# Recognition of the YdhG-like domain: a minibinder case study

The target is the YdhG-like domain-containing protein from Conyzicola.

Target sequence: MDGAAAVDAYMAELDHPFSAEVQTVREYILAAHPLVTERIKWKSPSFHVGPDDLGAFELRPTEFLRLILVFPNGLVDDPTGLMRGTWADRRELRFTSAEDVADKRFALQHVVRDWVALL

Starting binder sequence: SREPLTDEEVEAEMAAIVQALATSDDKGMELMVGLNKFSDAVARRVLRDGGRGVEAIARRFYDRFISELAELVGDDFDDIDFDEFLDDIRLRLQ

A model of the two together, with the target as the first chain:
């Protein structure tokens, strides 16, 4: 089963307050760079370029939409403060509404493009 | 461009992942990140043998890692499928 079909099947059964926002964030990430593809990994919708994992949704929290990005090749600039945390190799993104997702689109897509550029 | 690893180096990475998970306030995120690191380490161990014996090496380390994680996180842990792990290793070796 291709990655998009697997994620679509996952989304069809997802019971999450922000399921519509998951679909929008998913679309933004895939649109940010043509090399980015998706799959189910860690039992969650996830994104990667070949063998290199970009990250995945972490959907157990229900108070916000959570996305975890991993940076094995180094962190990228984050001038708008999109990303949370102080870890050396990963960051958390949170989205709280459809408006919040839309407001963060440019910054999210920029982070994804910069991540790909480090490959 | 990645250096091959020895068994001992993979075991050290496993121990670091288990320690980070044991002390984390956020087991879900730590497990996801840890699995990513583990897959990388095992792929580099396979490189030490010239890419040979992928499935056997992956199984040996997977079984050890799963045993450690089951003790630490319990039932939440059974989310890791060996065939998915093996596919990830094979992809990293391309």
């Amino acid at each position: 089963m291709d990655g998009a079909a697997a994620v679509d099947a996952y989304m069809a059964e997802l019971d999450h307050p922000f399921s519509a926002e998951v679909q929008t964030v998913r679309e933004y990430i895939l649109a940010a760079h043509p090399l980015v593809t998706e799959r189910i990994k860690w039992k969650s919708p996830s994104f990667h370029v070949g063998p290199d994992d970009l990250g995945a949704f972490e959907l157990r929290p229900t108070e916000f939409l959570r996305l975890i990005l991993v940076f094995p090749n180094g962190l990228v600039d984050d001038p708008t403060g999109l990303m949370r945390g102080t870890w050396a190799d990963r960051r958390e993104l949170r989205f709280t509404s459809a408006e919040d997702v839309a407001d963060k689109r440019f910054a999210l897509q920029h982070v994804v493009r910069d991540w790909v550029a480090l490959l | 461009s990645r250096e091959p690893l020895t068994d001992e180096e993979v075991e050290a990475e496993m121990a670091a992942i288990v320690q980070a998970l044991a002390t984390s306030d956020d087991k879900g995120m730590e497990l996801m990140v840890g699995l990513n690191k583990f897959s990388d380490a095992v792929a580099r161990r396979v490189l030490r043998d010239g890419g040979r014996g992928v499935e056997a090496i992956a199984r040996r380390f997977y079984d050890r890692f799963i045993s450690e994680l089951a003790e630490l996180v319990g039932d939440d842990f059974d989310d890791i499928d060996f065939d998915e792990f093996l596919d990830d290793i094979r992809l990293r070796l391309q």

Every structure described here is a computed model, and every outcome is a predicted change in binding, not one measured at the bench.

## Trial 1: Methionine 29 to lysine

The mutation was methionine 29 to lysine, on the binder's helix 2. In the starting design, which served as the first current lead, Met29 packed against Ile68, Trp87 and Arg90 of the target. The substitution was predicted to weaken binding greatly, and the current lead stayed as it was. The model did not place Lys29 with confidence, so its new contacts cannot be read. A likely reason is that lysine put a positive charge beside the target's Arg90, where an uncharged, greasy side chain had been.

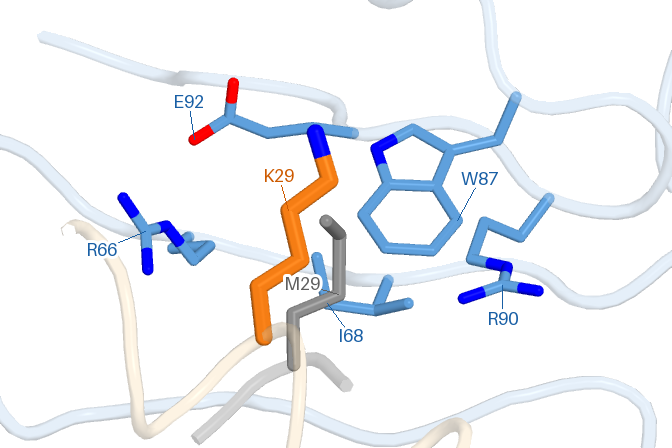
Methionine 29 to lysine, with target residues Arg66, Ile68, Trp87, Arg90 and Glu92; the old side chain is gray, the new one orange and the target's residues blue. Each close-up shows one of several predicted models, with close polar atoms joined by dashes; some don't hold up in repeat predictions, and the text doesn't count them.

## Trial 2: Methionine 29 to tyrosine

The same helix 2 position was then changed from methionine 29 to tyrosine. The residue being replaced was again the one lying against Ile68, Trp87 and Arg90 of the target. This mutation was predicted to be very harmful, and it was not carried forward. Here too the modelled placement was too uncertain to show what Tyr29 touched. Tyrosine has no charge to blame, so the trouble may lie in its shape: a bulky, rigid ring may fit less well than methionine's slim, flexible chain.

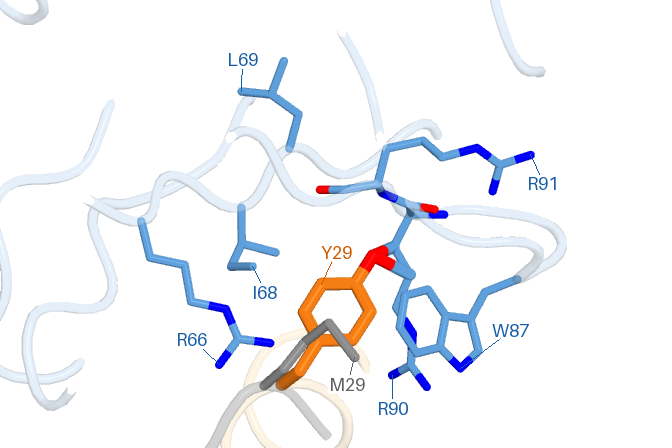
Methionine 29 to tyrosine, with target residues Arg66, Ile68, Leu69, Trp87, Arg90 and Arg91.

## Trial 3: Aspartate 79 to isoleucine

Aspartate 79 to isoleucine was a mutation in the loop before helix 4. Asp79 had rested against the target's Lys43, with no salt bridge in the model. The change was predicted to strengthen binding, and the design carrying Ile79 became the current lead. Ile79 itself held no lasting contact with the target. Elsewhere, the binder's Phe77 now packed on the target's Arg60, while Leu91 lost its contact with Gly50. The new Phe77 contact may have contributed, but the contacts do not fully explain the gain.

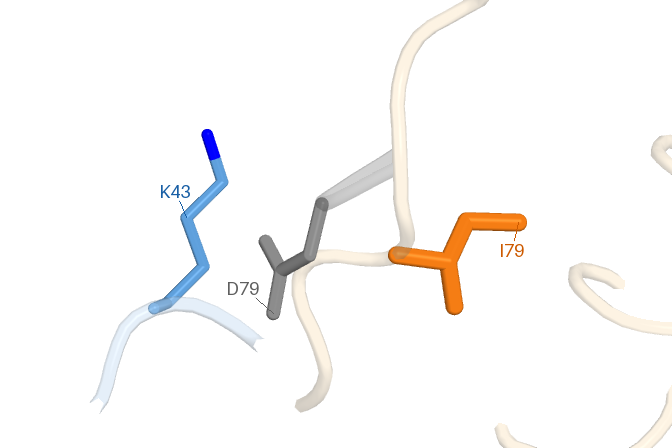
Aspartate 79 to isoleucine, with target residue Lys43.

## Trial 4: Aspartate 88 to asparagine

On helix 4, the mutation was aspartate 88 to asparagine. Asp88 formed a salt bridge with the target's Lys41, although it also sat near the like-charged Asp53. The mutation was predicted to impair binding severely, and the current lead was kept. Asn88 made only slight contact with Arg39 and Lys41, while the binder's Asn36 gained packing on Asp53. Removing the charge should have eased any repulsion from Asp53, so the loss of attraction to the basic residues probably mattered more.

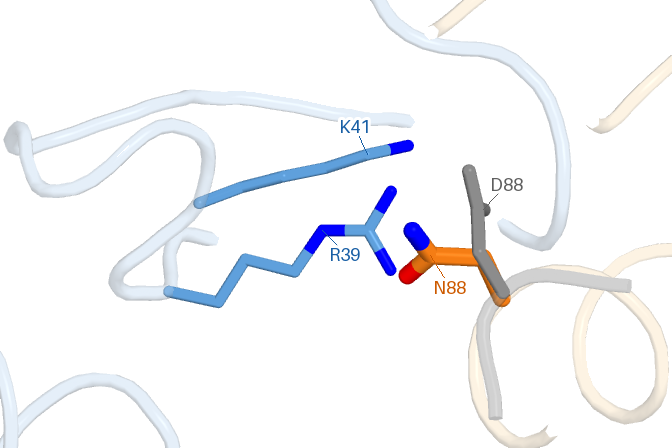
Aspartate 88 to asparagine, with target residues Arg39 and Lys41.

## Trial 5: Aspartate 26 to asparagine

This trial changed aspartate 26 to asparagine, in the loop leading into helix 2. Asp26 made a salt bridge with the target's Arg66 and lay close to Glu58, a residue of the same charge. Binding was predicted to weaken, though less drastically than with asparagine at position 88, and the mutation was dropped. Asn26 still reached Arg66, through a hydrogen bond. A neutral hydrogen bond was probably a poorer match for arginine than a full negative charge, even with Glu58 nearby.

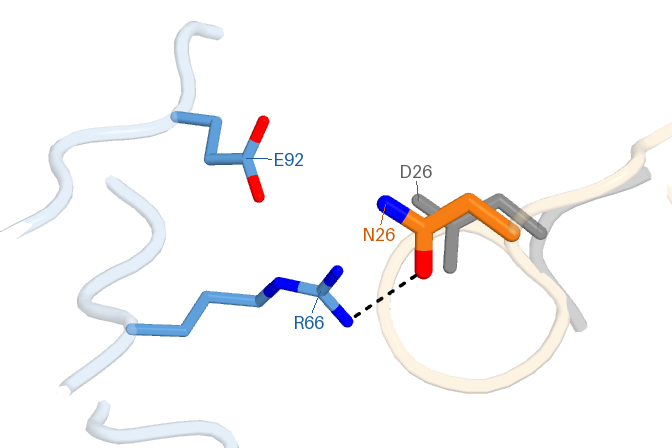
Aspartate 26 to asparagine, with target residues Arg66 and Glu92.

## Trial 6: Leucine 91 to glutamine

Leucine 91 to glutamine was a mutation on helix 4. In the current lead, Leu91 packed on the target's Pro51. The exchange was predicted to improve binding, and the design with Gln91 became the current lead. Gln91 formed a hydrogen bond with the target's Arg39. Elsewhere, Asp26 now sat close to the like-charged Glu92, which is not an obvious benefit. The likely advantage was polarity: glutamine can hydrogen-bond to a charged neighbour, which leucine's side chain cannot do.

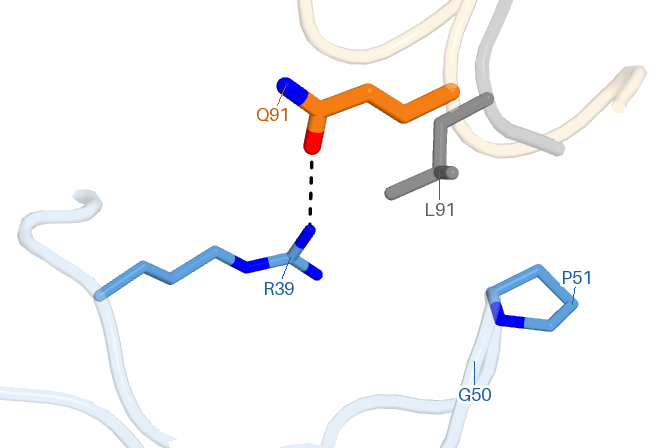
Leucine 91 to glutamine, with target residues Arg39, Gly50 and Pro51.

## Trial 7: Glutamate 84 to tryptophan

Further along the same face of the binder, the mutation was glutamate 84 to tryptophan, also on helix 4. Glu84 held a salt bridge with the target's Lys43. The replacement was predicted to be very harmful, and the current lead did not change. Trp84 kept no steady contact with the target. The probable reason is the loss of a negative charge opposite a lysine, which the large aromatic ring did not make up for.

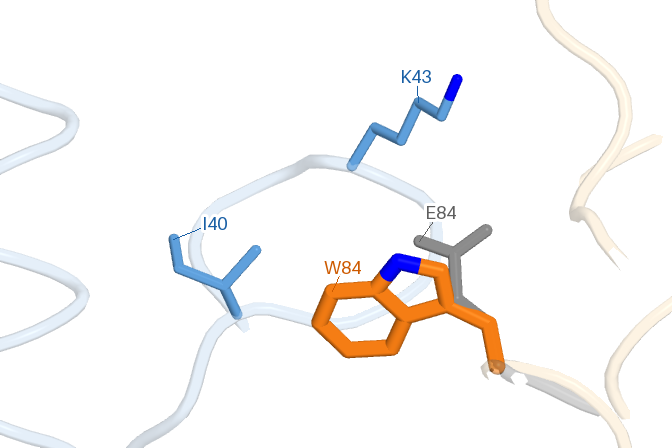
Glutamate 84 to tryptophan, with target residues Ile40 and Lys43.

## Trial 8: Valine 33 to glutamine

Valine 33 to glutamine placed a longer, polar side chain on helix 2. Val33 had packed on the target's Arg90. The mutation was predicted to weaken binding greatly, and it was set aside. Gln33 still packed on Arg90, but the whole binder shifted in the model. Glu30 lost its salt bridge with Arg90, and Met32 lost its packing on Ala56. Glu84 moved onto Lys41 and hydrogen-bonded to the backbone of Trp42, while the backbones of Ile79 and Lys43 also paired. Glutamine's greater size and polarity may have disturbed the fit of helix 2.

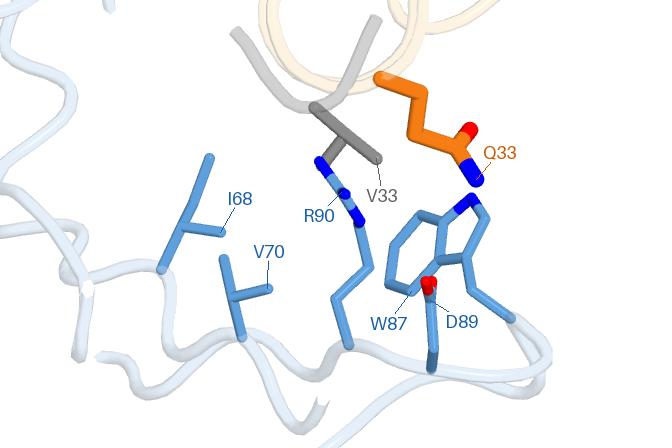
Valine 33 to glutamine, with target residues Ile68, Val70, Trp87, Asp89 and Arg90.

## Trial 9: Arginine 92 to lysine

Arginine 92 to lysine, on helix 4, kept the positive charge and changed the group that carries it. Arg92 made a salt bridge with the target's Asp53 while lying near Lys41, a like charge. The swap was predicted to be helpful, and the design with Lys92 became the current lead. Lys92 kept both relationships. Around it, Glu84 gained packing on Lys43, Gln91 gained a hydrogen bond to Lys41, and Asp88 moved its salt bridge from Lys41 to Arg39, away from Asp53. Lysine's slimmer end group may have allowed this rearrangement.

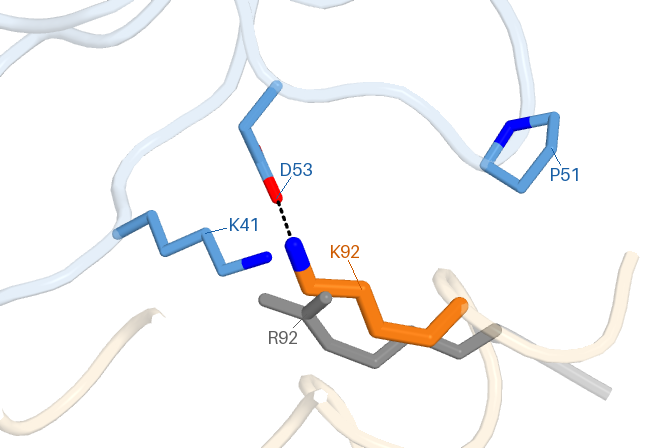
Arginine 92 to lysine, with target residues Lys41, Pro51 and Asp53.

## Trial 10: Glutamine 91 to leucine

This trial returned glutamine 91 to leucine, now beside Lys92. In the current lead, Gln91 hydrogen-bonded to the target's Arg39, Lys41 and Asp53, packed on His48, and reached the backbone of Gly50 through its side chain. The mutation was predicted to impair binding, and Gln91 was retained. Leu91 packed only on Arg39. Asp88 gained a salt bridge with Lys41 and Asn36 a hydrogen bond to it, the backbone of Met32 hydrogen-bonded to Trp42, and Gln94 lost Pro51. These gains apparently did not offset the loss of glutamine's polar contacts.

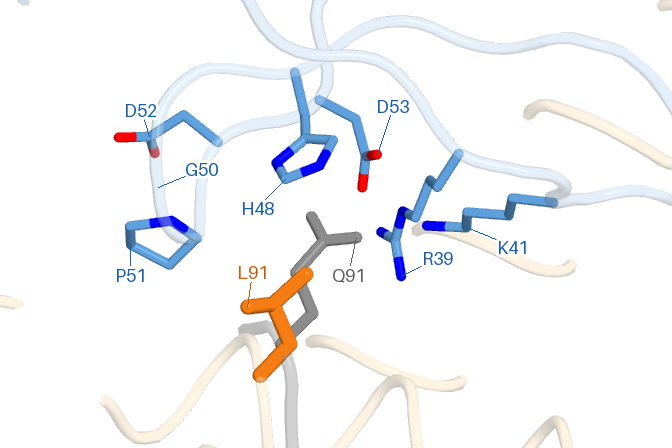
Glutamine 91 to leucine, with target residues Arg39, Lys41, His48, Gly50, Pro51, Asp52 and Asp53.

## Trial 11: Methionine 29 to threonine

Back on helix 2, the mutation was methionine 29 to threonine. In the current lead, Met29 packed on the target's Arg66, Ile68, Trp87, Arg90 and Glu92. Threonine was predicted to weaken binding greatly, so methionine stayed. Thr29 packed on Ile68 alone and hydrogen-bonded to Arg90. Nearby, Met32 lost Ala56 and Glu58. The short side chain probably could not cover the surface that methionine had covered, and a hydrogen bond did not compensate.

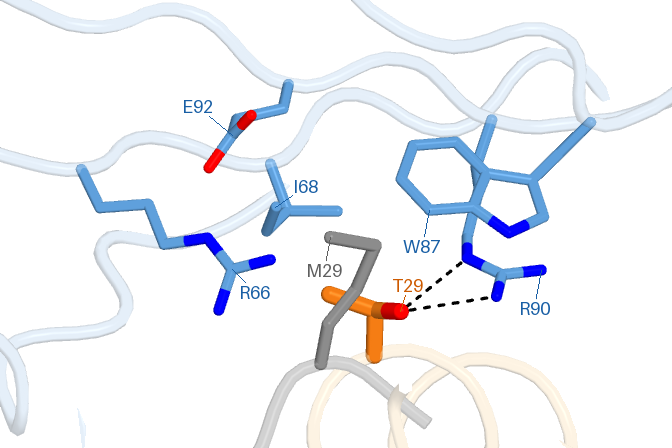
Methionine 29 to threonine, with target residues Arg66, Ile68, Trp87, Arg90 and Glu92.

## Trial 12: Glutamine 91 to arginine

Glutamine 91 to arginine brought a positive charge to helix 4, replacing the side chain that bridged Arg39, Lys41, His48, Gly50 and Asp53 of the target. The mutation was predicted to be severely harmful, and the current lead stood. Arg91 packed on Arg39, a residue of its own charge. Arg2 gained a salt bridge with Asp52, but Glu84 lost its packing on Lys43 and Gln94 its packing on Pro51. Repulsion from the target's basic residues is the likely cause.

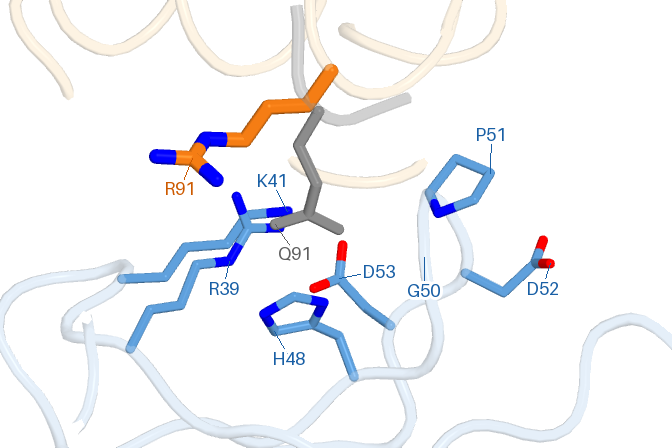
Glutamine 91 to arginine, with target residues Arg39, Lys41, His48, Gly50, Pro51, Asp52 and Asp53.

## Trial 13: Methionine 29 to arginine

Here methionine 29 was changed to arginine, replacing the helix 2 side chain packed among Arg66, Ile68, Trp87, Arg90 and Glu92 of the target. Binding was predicted to weaken greatly, and the mutation was discarded. Arg29 did find a salt bridge with Glu92 and packed on Arg66 and Trp87, but it lay near two like charges, Arg66 and Arg94. Glu30 also lost its salt bridge with Arg90, and Met32 and Asn36 lost Trp42. One favourable charge pair probably could not repay the repulsion and the lost packing.

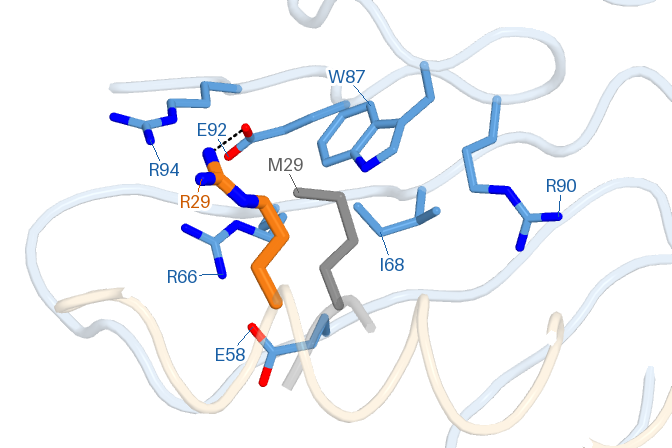
Methionine 29 to arginine, with target residues Glu58, Arg66, Ile68, Trp87, Arg90, Glu92 and Arg94.

## Trial 14: Glutamate 84 to leucine

The mutation was glutamate 84 to leucine, on helix 4. Glu84 both packed on the target's Lys43 and formed a salt bridge with it. Leucine was predicted to impair binding severely, and glutamate was kept. Leu84 made no lasting contact. Asp88 exchanged its salt bridge with Arg39 for one with Lys41, moving close to Asp53, and Gln91 lost Lys41 and His48. As with tryptophan here, the missing negative charge is the simplest explanation.

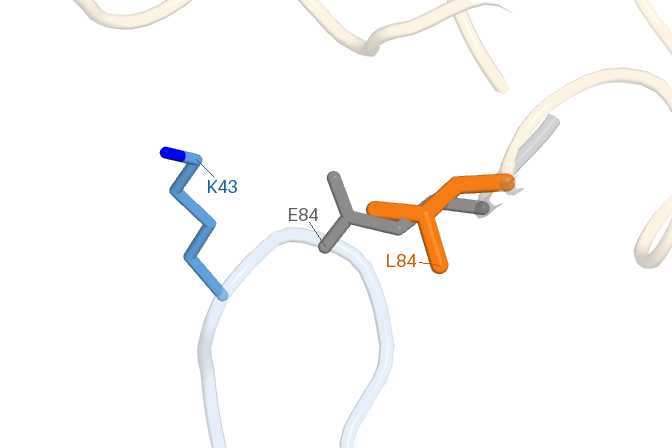
Glutamate 84 to leucine, with target residue Lys43.

## Trial 15: Aspartate 76 to glutamate

Aspartate 76 to glutamate lengthened a loop side chain without altering its charge. The backbone of Asp76 hydrogen-bonded to the target's Arg60. The mutation was predicted to weaken binding, and it was not adopted. Glu76 kept that backbone hydrogen bond and even packed on Arg60, so its own contacts do not explain the result. At a distance, Asp88 traded Arg39 for Lys41, and Gln91 lost His48 and Asp53; whether those shifts account for the loss is unclear.

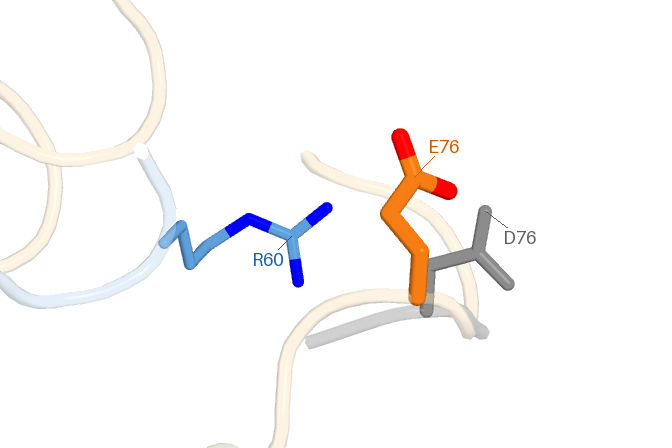
Aspartate 76 to glutamate, with target residue Arg60.

## Trial 16: Glutamate 30 to glutamine

On helix 2, glutamate 30 to glutamine kept the size of the side chain but removed its charge. Glu30 made a salt bridge with the target's Arg90. The mutation was predicted to be very harmful, and the current lead was unchanged. Gln30 held no steady contact. Met32 lost Ala56 and Glu58, and Asn36 lost Trp42, while Glu84 gained contacts with Lys41 and the backbone of Trp42. With size nearly constant, the lost charge is the likely reason.

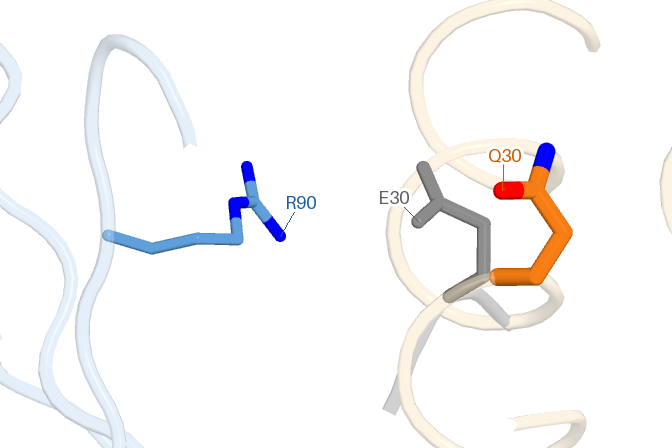
Glutamate 30 to glutamine, with target residue Arg90.

## Trial 17: Arginine 2 to tyrosine

Arginine 2 to tyrosine was a mutation near the start of the chain, in a loop. Arg2 only grazed the target's Pro51. Even so, the change was predicted to weaken binding greatly, and arginine was kept. Tyr2 had no steady contact. Glu84 lost its packing on Lys43, Asp88 its salt bridge with Arg39, and Gln91 its hydrogen bond to Lys41. So slight an original contact does not explain so large an effect.

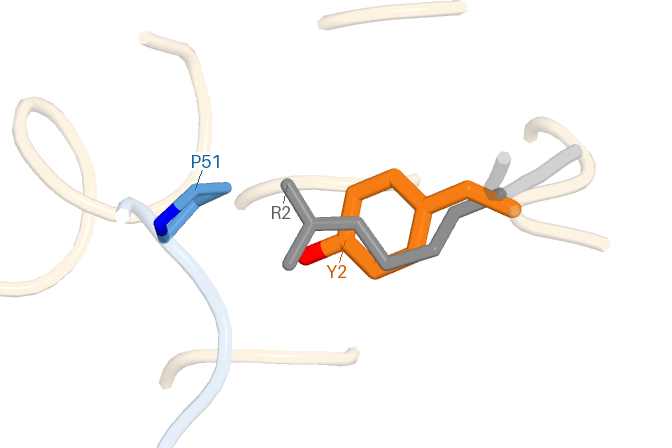
Arginine 2 to tyrosine, with target residue Pro51.

## Trial 18: Glutamine 91 to glutamate

The mutation was glutamine 91 to glutamate, on helix 4, replacing the side chain that hydrogen-bonded to Arg39, Lys41 and Asp53 of the target. It was predicted to impair binding severely, and the current lead was retained. Glu91 formed a salt bridge with Arg39 and packed on Pro51. However, Asp88 moved from Arg39 to Lys41, close to Asp53, and Glu84 lost its packing on Lys43. A negative charge probably suits Asp53 poorly, whereas neutral glutamine could bond with acidic and basic neighbours alike.

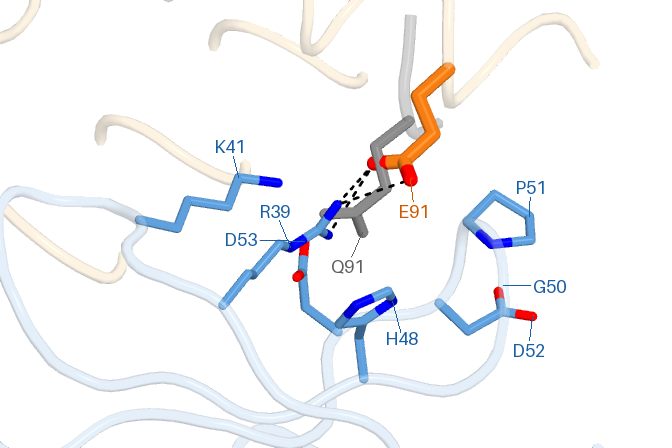
Glutamine 91 to glutamate, with target residues Arg39, Lys41, His48, Gly50, Pro51, Asp52 and Asp53.

## The overall best design

The overall best was the design from trial 9, which combines isoleucine 79, glutamine 91 and lysine 92. It was predicted to bind far more strongly than the starting design.

Final binder sequence: SREPLTDEEVEAEMAAIVQALATSDDKGMELMVGLNKFSDAVARRVLRDGGRGVEAIARRFYDRFISELAELVGDDFDIIDFDEFLDDIRQKLQ

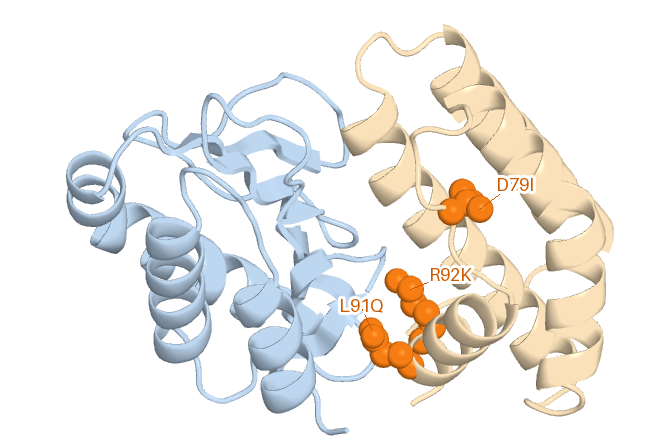
The whole final complex, with the target in pale blue, the binder in pale orange and the side chains that differ from the start as orange spheres.

## What this target wants from a binder

The predictions favor a greasy, flexible side chain at position 29, set among the target's Ile68, Trp87 and Arg90. Methionine was preferred to lysine, arginine, tyrosine and threonine, so neither charge, a rigid ring nor a short polar group is advised. Valine is favored at neighbouring position 33, where glutamine shifted the modelled pose.

Around this contact, the target's basic residues call for acids: aspartate 26 for Arg66, glutamate 30 for Arg90, glutamate 84 for Lys43, and aspartate 88 for Arg39 or Lys41. Every neutral replacement tried at these positions was predicted to weaken binding.

Acids are not welcome everywhere, because Asp53 lies among the basic residues. Position 91 favors neutral, polar glutamine over leucine, arginine and glutamate. Position 92 favors a positive charge facing Asp53, with lysine preferred to arginine.

Some preferences are less well understood. Isoleucine was favored over aspartate at 79, aspartate over glutamate at 76, and arginine over tyrosine at 2, but direct contacts explain none of these fully. They are best kept as they are, and any new mutation is best judged by its effect on the whole charged network as well as on its nearest neighbour.